# An antibody Fv against a DUF7079 domain protein: reading the interface swap by swap

## The target and its binding site

The target was a DUF7079 domain-containing protein from an unclassified Pseudomonas; DUF marks a domain of unknown function. The sequence used may have been one domain of a longer protein.

Target sequence: MIDRERLWLDIAELWLDTEQDEAALRHLAAVLRASGLSREELNAIYLFEVAPLVWPNCWSVAGVWSGFEPSWLIAQCRRNQQRGGWHRLKCRLLRWPMTYANREDWQRVMHML

The binder was an antibody Fv, a heavy-chain variable domain paired with a light-chain one. Residues are numbered sequentially along each chain, not by an antibody scheme.

Starting design: VH: EVQLVQSGAEVKKPGASVKVSCKASGYTFTSHFMYWVRQAPGQGLEWIGEIRLPILVTNFNEKFKSRATLTVDTSTSTAYLELSSLRSEDTAVYYCARQYPLRYWGQGTLVTVSS VL: DIQMTQSPSSLSASVGDRVTITCKASQNIYYYAAWFQQKPGKAPKGLIRSADALRSGVPSRFSGSGSGTDFTLTISSLQPEDFATYYCQQDAGSPWTFGQGTKVEIK

The predicted pose of the binder on its target:
Amino acid sequence: MIDRERLWLDIAELWLDTEQDEAALRHLAAVLRASGLSREELNAIYLFEVAPLVWPNCWSVAGVWSGFEPSWLIAQCRRNQQRGGWHRLKCRLLRWPMTYANREDWQRVMHML
Amino acid sequence: EVQLVQSGAEVKKPGASVKVSCKASGYTFTSHFMYWVRQAPGQGLEWIGEIRLPILVTNFNEKFKSRATLTVDTSTSTAYLELSSLRSEDTAVYYCARQYPLRYWGQGTLVTVSS
Amino acid sequence: DIQMTQSPSSLSASVGDRVTITCKASQNIYYYAAWFQQKPGKAPKGLIRSADALRSGVPSRFSGSGSGTDFTLTISSLQPEDFATYYCQQDAGSPWTFGQGTKVEIK
């Protein structure tokens, strides 16, 4: 069983300057498959836990660097996991700017499950 | 098809500056960060820093921050590393690399610093 | 800075051997380890990212494992083209740092 911390770290790489070829997407799909979570839960992790934290990296002048600091990423994703309906509504309303850079890649991964 | 072609070898005296170029092709230059790494003769690899495109934000290894400058010319798809106040320990092969973490590498530019 | 310590610093092996190289980080780097191959006179080539993710075009005899502080690169059946120097790298914290290298030579 792959723990949720691995999922947060691996999903967040979609917002870095990472390789997004078929091999990279198959590897991400394998990690997500090993978690045992449904597609619904995996989409929730992507949209509500990871994206709202890291999406400014694609828009920020003062960007996060060399990858996201892992202990910070894990702590903030855990906080987002515990947020309620207002947060989820905000994420749905901001879906496009948060996910535009990688939503097609994410959908390809979801089809590989 | 991604190619990073670097400028030729340089010989410099201590205290001088060097500017190494890295011409990119085979991809949308402004869509990816450019990273710089060096390797002293017979030694391991050392990360210098990166320049983030298209916003041109830089991040450096603190060791080089006071002496290194990273720039780009988007009209020619070329990245530049300038290193000032050269010392003999700066003798190394300097590489540009693209894509986190470091998938595509230039051929390297030997910079020799000798009195 | 996060230190990456490789072991061994060199090894001799024959074609067909299973080769294992280890890398230890001075602090928890989670899964943020990469492995590179470098042949003399050439730029490094990325083999593995994120501890265990094989990069495109890298033969399947290469594999990576580990998390936290201990990481391993394995070549399941060494080929003539695999004689090179191998480096681990962490990308968990700035500055990115590399191991000192492991030279794999013909026995």

Measured binding played no part in this account: every structure and every effect described is computed.

The site combined helices and loops, and its chemistry was mixed. Acidic target residues were plentiful: Asp10 and Glu13 on a helix, then Asp17, Glu19 and Asp21 in the loop after it. Arg6 and His27 offered positive or polar partners. Between them lay greasier ground, with Leu9, Pro70 and Ile74 on one side and Val61, Val64 and Trp65 on the other.

In the starting model, the heavy chain covered the loops. His32 hydrogen-bonded to Asp17, Phe33 packed against Trp65, Ile55 sat on Val61, and Arg103 formed salt bridges with Glu19 and Asp21. The light chain covered the helices. Tyr30, Tyr31 and Tyr32 lay across Leu9 and its neighbors, Asp52 paired with Arg6, and Arg49 paired with Glu13.

Each mutant below was compared with the incumbent, the best design up to that point.

## Heavy-chain loops over the acidic turn

The first mutant carried the heavy-chain swap Gln99→Tyr. With it introduced, binding to the target was predicted to weaken, and by a large margin. In the incumbent, Gln99 in CDR-H3 hydrogen-bonded to the backbone of target Thr18 and packed against Thr18 and Glu19. The model gave no dependable placement for Tyr99, so its new contacts could not be read. Tyrosine's extra bulk may have been hard to fit against this turn. The starting design stayed the incumbent.

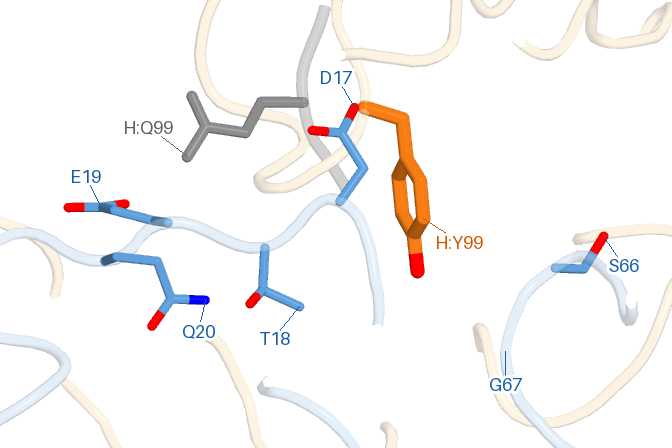
Heavy-chain Gln99→Tyr laid onto the earlier design's pose, with the old side chain in gray, the new one in orange and target residues including Asp17, Thr18 and Glu19 in blue. Only one of the repeated predictions is pictured each time, with dashes for its possible hydrogen bonds; the discussion ignores those that don't recur across predictions.

Next came heavy-chain Ser31→Thr, in CDR-H1. This variant was predicted to keep its affinity, ranking about level with the incumbent. Ser31 had only grazed target Asp17, and Thr31 did the same. The swap added one methyl group and kept the hydroxyl, a small change at a position with little contact to lose. It was not carried forward.

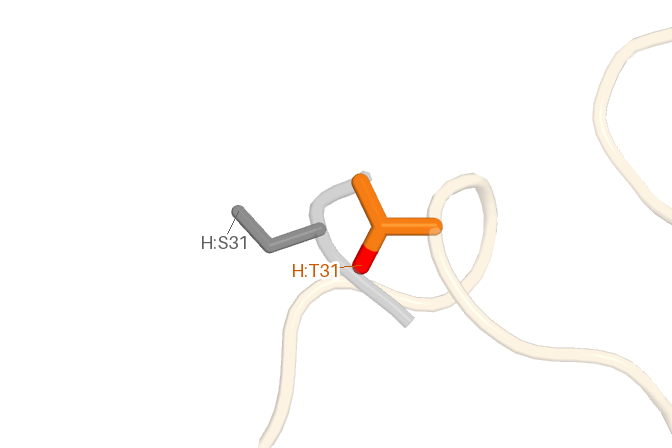
Heavy-chain Ser31→Thr, with no target residue close enough to be drawn.

In CDR-H2, the heavy-chain swap was Val57→Tyr. Its predicted outcome was no real change in binding to the target. Neither Val57 nor Tyr57 held a lasting contact with the target, although heavy-chain Phe33 picked up packing against Ser66. A large aromatic ring probably brought little here because it found no steady partner. The incumbent remained in place.

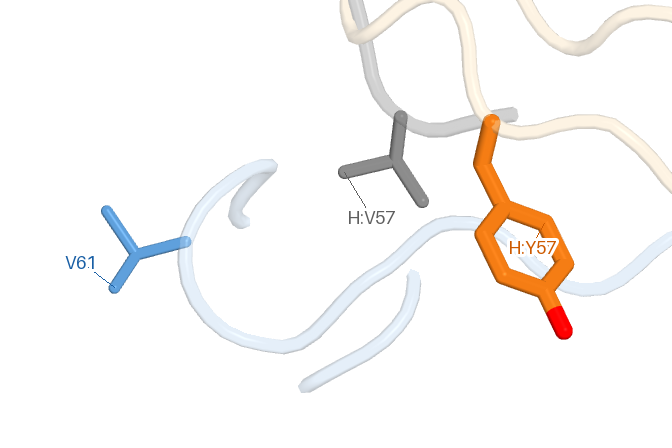
Heavy-chain Val57→Tyr, shown with target Val61.

## Light-chain Tyr31 and heavy-chain Gln99

The next mutant moved to CDR-L1, with light-chain Tyr31→Arg. Following this swap, the binder was expected to hold the target less tightly than the incumbent, a plain loss. Tyr31 had packed against target Arg6 and Leu9. Arg31 formed salt bridges with Asp10 and Glu13, but it also placed a positive charge close to Arg6 and gave up the packing on Leu9. Repulsion from Arg6 may have outweighed the new acidic partners. Tyr31 was kept.

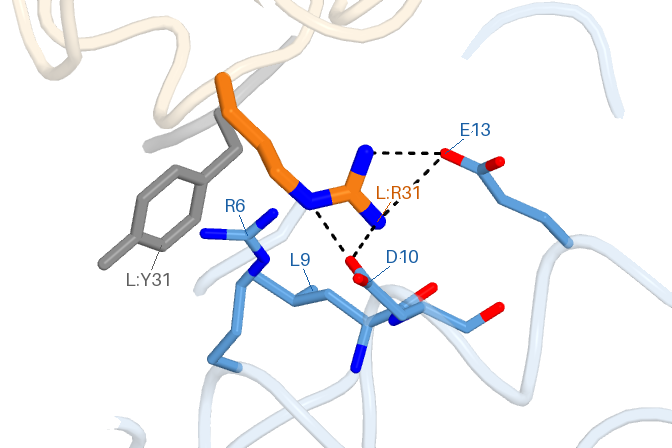
Light-chain Tyr31→Arg beside target Arg6, Leu9, Asp10 and Glu13.

Heavy-chain position 99 was then revisited with Gln99→Gly. Despite this swap, the interaction was predicted to be undisturbed, with the mutant about equal to the incumbent. The hydrogen bond to the backbone of Thr18 and the packing on Thr18 and Glu19 disappeared, leaving Gly99 a slight touch on Asp17. Heavy-chain Tyr100 also lost its backbone-to-backbone hydrogen bond with Asp17. That glycine was tolerated while tyrosine was not suggests that the glutamine contacts counted for little and that size was the greater concern. Gln99 stayed.

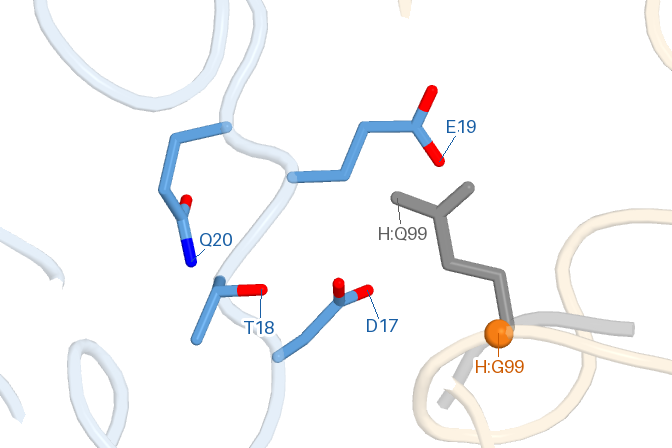
Heavy-chain Gln99→Gly near target Asp17, Thr18, Glu19 and Gln20.

## Heavy-chain CDR-H2 at the loop edge

Heavy-chain Arg52→Val followed, in CDR-H2. The mutant was likely a poorer binder than the incumbent, by a plain margin in the prediction. Arg52 had made only light contact with target Trp65 and Ser66, and the position of Val52 was too uncertain to interpret. The contacts therefore did not explain the loss. Arg52 was retained.

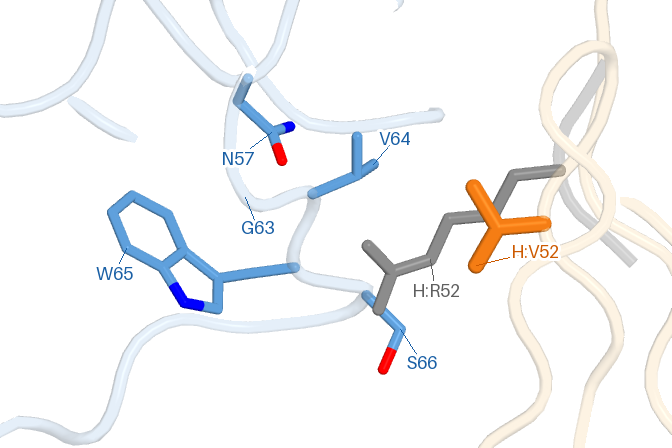
Heavy-chain Arg52→Val, with target Asn57, Gly63, Val64, Trp65 and Ser66.

Two positions along the same loop, the heavy-chain swap was Pro54→Arg. With it in the binder, binding to the target was predicted to improve plainly. Neither Pro54 nor Arg54 made a steady contact of its own. Elsewhere, heavy-chain Phe33 gained packing on Ser66, and the backbone of light-chain Ser50 gained a hydrogen bond to Arg6. A positive charge might have suited the acidic surroundings, but no contact in this model showed it doing so. Arg54 was carried forward in the new incumbent.

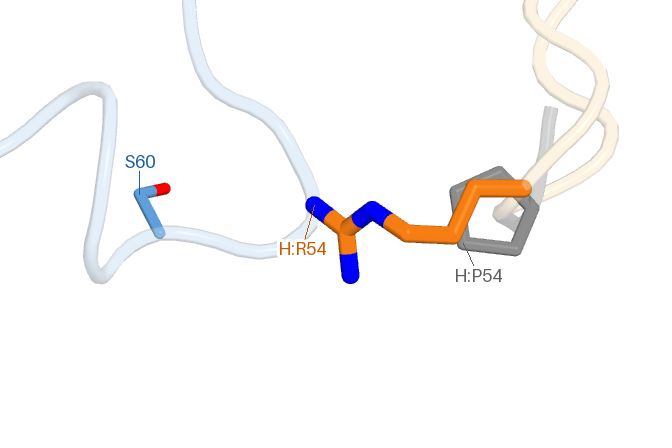
Heavy-chain Pro54→Arg near target Ser60, with the old binder laid onto the new pose.

## Light-chain CDR-L1 and CDR-L2 on the helices

Light-chain Asp52→Phe, in CDR-L2, was tried on that design. The variant was predicted to lose affinity, and heavily. Asp52 had formed a salt bridge with target Arg6 and a hydrogen bond to His27. Phe52 had no trustworthy placement, but it could supply neither the negative charge nor the polar side chain that had met those two residues, which probably accounted for much of the loss. Asp52 remained.

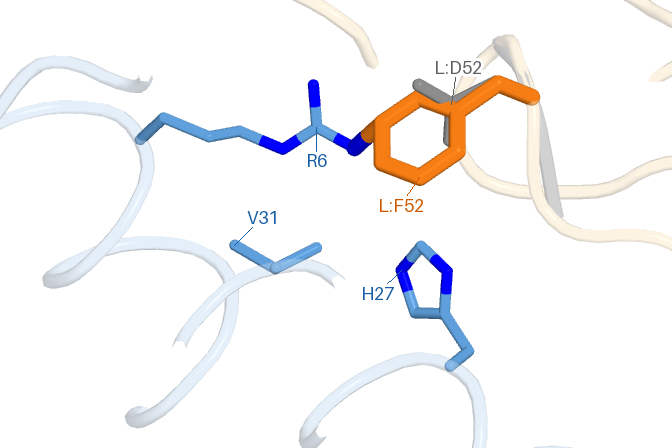
Light-chain Asp52→Phe near target Arg6, His27 and Val31.

The following mutant carried light-chain Tyr30→Ile, in CDR-L1. The predicted outcome was a large loss of binding to the target. Tyr30 had packed across Leu9, Pro70, Ser71 and Ile74, while Ile30 could not be placed with confidence. Isoleucine is hydrophobic too, so greasiness alone was apparently not enough; the broad aromatic ring may have been what covered this patch. The incumbent kept Tyr30.

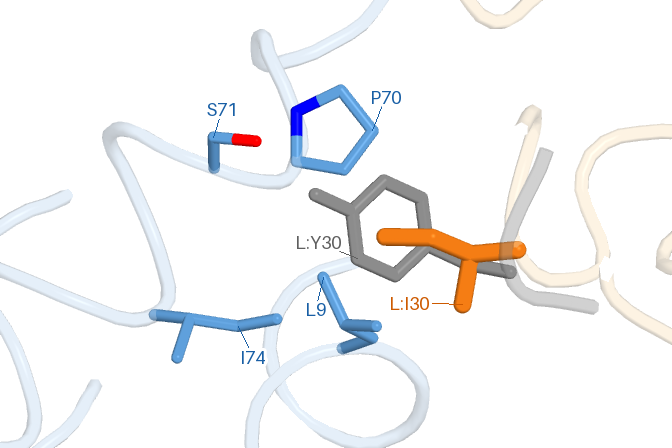
Light-chain Tyr30→Ile over target Leu9, Pro70, Ser71 and Ile74.

A milder change at light-chain position 52 was Asp52→Asn. Following it, the binder was expected to bind the target less tightly than the incumbent, a plain drop. Asn52 still hydrogen-bonded to Arg6, but the salt bridge was gone, as was the hydrogen bond to His27. Heavy-chain Arg54 gained a salt bridge with Asp17, yet the mutant still ranked lower. Asparagine is close to aspartate in size but neutral, so the lost charge was the likely reason. Asp52 was kept again.

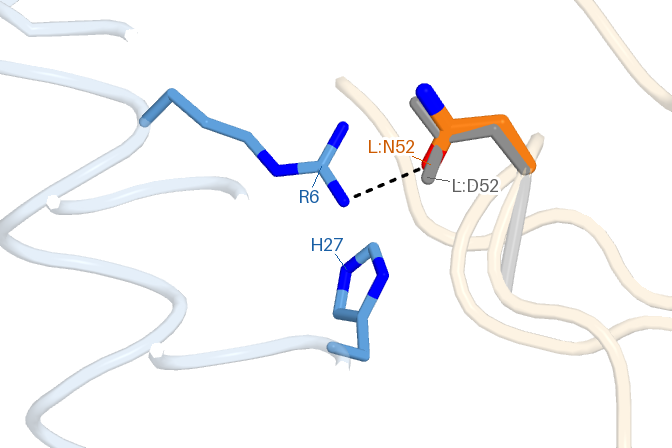
Light-chain Asp52→Asn facing target Arg6 and His27.

Back in CDR-L1, the light-chain swap was Tyr32→Arg. Through this change the interaction was predicted to be reinforced, by a plain margin. Tyr32 had packed on target Leu9 and Pro70; Arg32 kept the contact with Pro70 and added a salt bridge with Glu13. Heavy-chain Arg52, Ile55 and Tyr100 also gained contacts, with the backbone of Asn57, with Ser60 and with Leu16 respectively. Pairing a positive side chain with an acidic residue probably helped. Arg32 joined Arg54 in the incumbent.

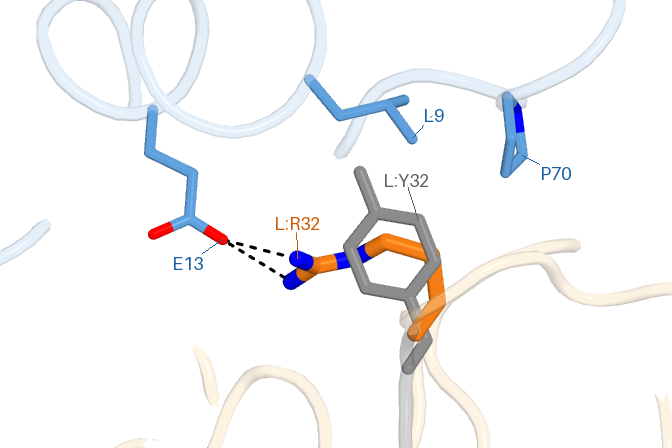
Light-chain Tyr32→Arg near target Leu9, Glu13 and Pro70.

## Heavy-chain Arg52 and light-chain Asp91

On this new background, heavy-chain Arg52→Leu was tried. The mutant was likely on par with the incumbent, according to the prediction. Arg52 had by then been hydrogen-bonding to Asn57 and to the backbones of Asn57 and Gly63. Leu52 packed on Val64 instead, and heavy-chain Arg103 gained a salt bridge with Glu19, while Ile55 lost Ser60 and light-chain Trp96 lost Ser66. Hydrophobic contact with Val64 may have made up for the missing polar bonds. Arg52 stayed.

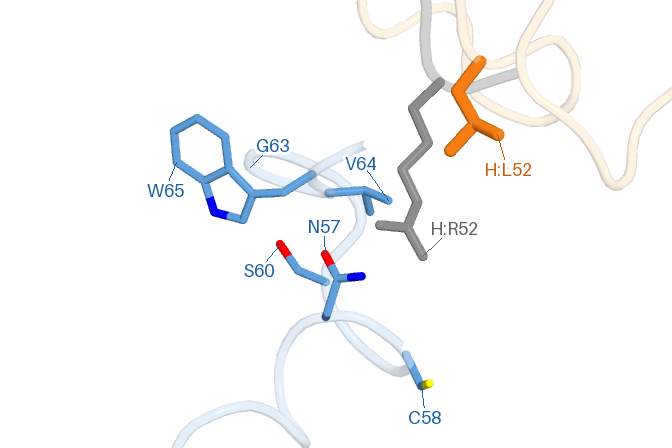
Heavy-chain Arg52→Leu among target Asn57, Cys58, Ser60, Gly63, Val64 and Trp65.

In CDR-L3, the light-chain swap was Asp91→Tyr. With it introduced, binding to the target was predicted to improve, again plainly. Neither side chain held a steady contact with the target. Light-chain Ser50 exchanged its hydrogen bond to Glu13 for one to Arg6, while heavy-chain Ile55 lost its packing on Ser60 and light-chain Trp96 lost its packing on Ser66. These contacts did not explain the gain. Tyr91 was carried forward.

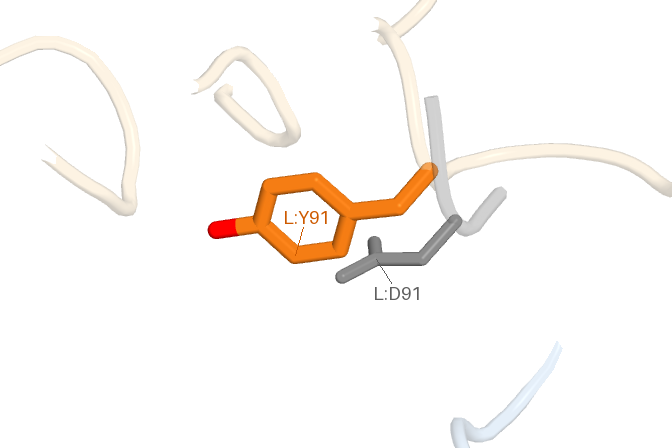
Light-chain Asp91→Tyr, with no target residue close enough to be drawn.

## Light-chain Tyr30 and heavy-chain Arg52

Light-chain Tyr30→Asn returned to the patch around Pro70. The variant was predicted to lose affinity, by a plain margin. Tyr30 had spanned Leu9, Pro70, Ser71 and Ile74, whereas Asn30 packed only on Pro70. A small polar side chain was probably a poor substitute for an aromatic ring on this largely greasy surface. Tyr30 was retained.

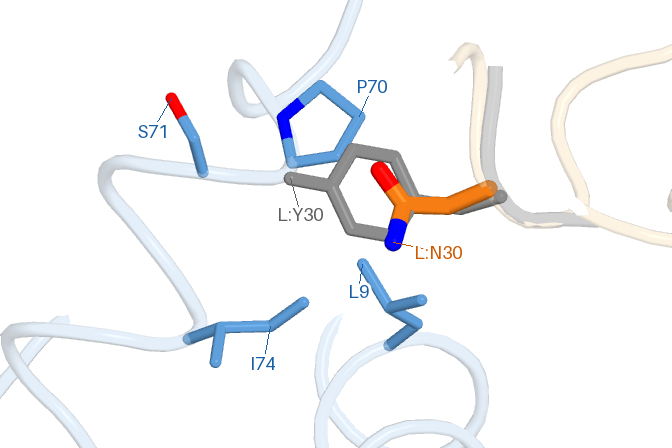
Light-chain Tyr30→Asn with target Leu9, Pro70, Ser71 and Ile74.

The last mutant carried heavy-chain Arg52→Lys. Its predicted outcome was a plain loss of binding to the target. In the incumbent, Arg52 formed a salt bridge with Asp17 and hydrogen-bonded to Asn57, both side chain and backbone. Lys52 instead met Gly63, through packing and a hydrogen bond to its backbone. Phe33, Tyr100 and Arg103 gained contacts around the acidic turn, while His32 lost some there. Lysine kept the positive charge but not the link to Asp17, which may have cost it. Arg52 stayed.

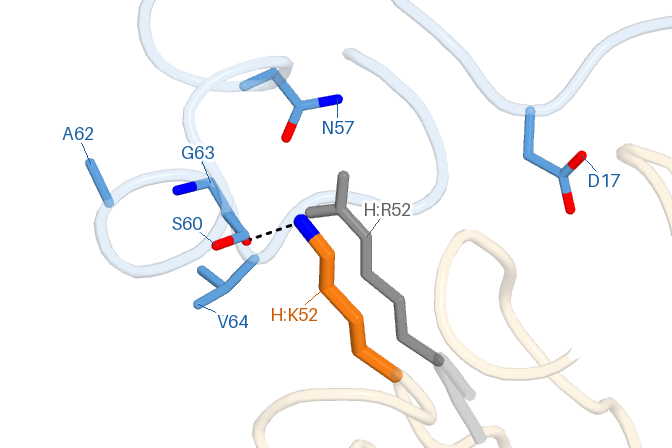
Heavy-chain Arg52→Lys near target Asp17, Asn57, Ser60, Ala62, Gly63 and Val64.

## The final interface and what this target wants

The overall best design was therefore the starting antibody with heavy-chain Pro54→Arg + light-chain Tyr32→Arg + light-chain Asp91→Tyr. It was predicted to bind far better than the start.

Final design: VH: EVQLVQSGAEVKKPGASVKVSCKASGYTFTSHFMYWVRQAPGQGLEWIGEIRLRILVTNFNEKFKSRATLTVDTSTSTAYLELSSLRSEDTAVYYCARQYPLRYWGQGTLVTVSS VL: DIQMTQSPSSLSASVGDRVTITCKASQNIYYRAAWFQQKPGKAPKGLIRSADALRSGVPSRFSGSGSGTDFTLTISSLQPEDFATYYCQQYAGSPWTFGQGTKVEIK

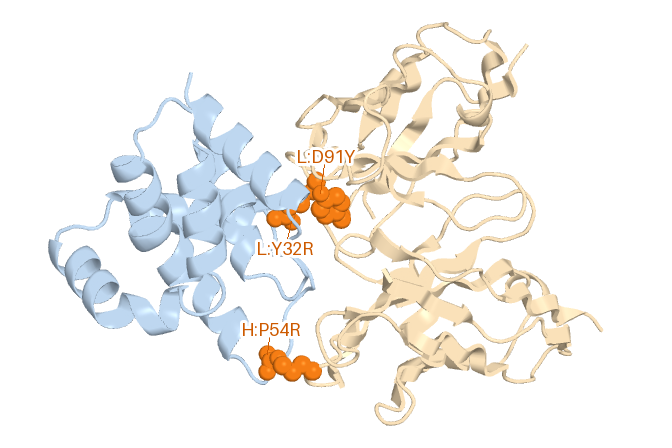
The whole final complex, with the target in pale blue, the binder in pale orange and the side chains that differ from the start as orange spheres.

On the helices, the predictions favored a light chain with a broad aromatic residue at position 30, over Leu9, Pro70, Ser71 and Ile74; both isoleucine and asparagine fell short. They favored a negative charge at position 52, facing Arg6 and His27, since neutral replacements lost ground. Tyrosine was preferred to arginine at position 31, close to Arg6. Arginine was preferred at position 32, although its partner was not fixed: the salt bridge with Glu13 seen at first gave way in the final model to a hydrogen bond to the backbone of Phe68, with Pro70 still in contact.

On the loops, heavy-chain position 52 suited arginine, which reached Asp17 and Asn57 in the final model. Valine and lysine ranked lower, but leucine had held level on an earlier background, so this preference was not absolute. At heavy-chain position 99, glycine was tolerated and tyrosine was not, which argues against bulk there.

Heavy-chain Arg54 and light-chain Tyr91 were also favored, for reasons the contacts left open. The predictions advise against placing positive charge beside Arg6, removing the negative charge that pairs with it, or trading away the aromatic cover near Pro70.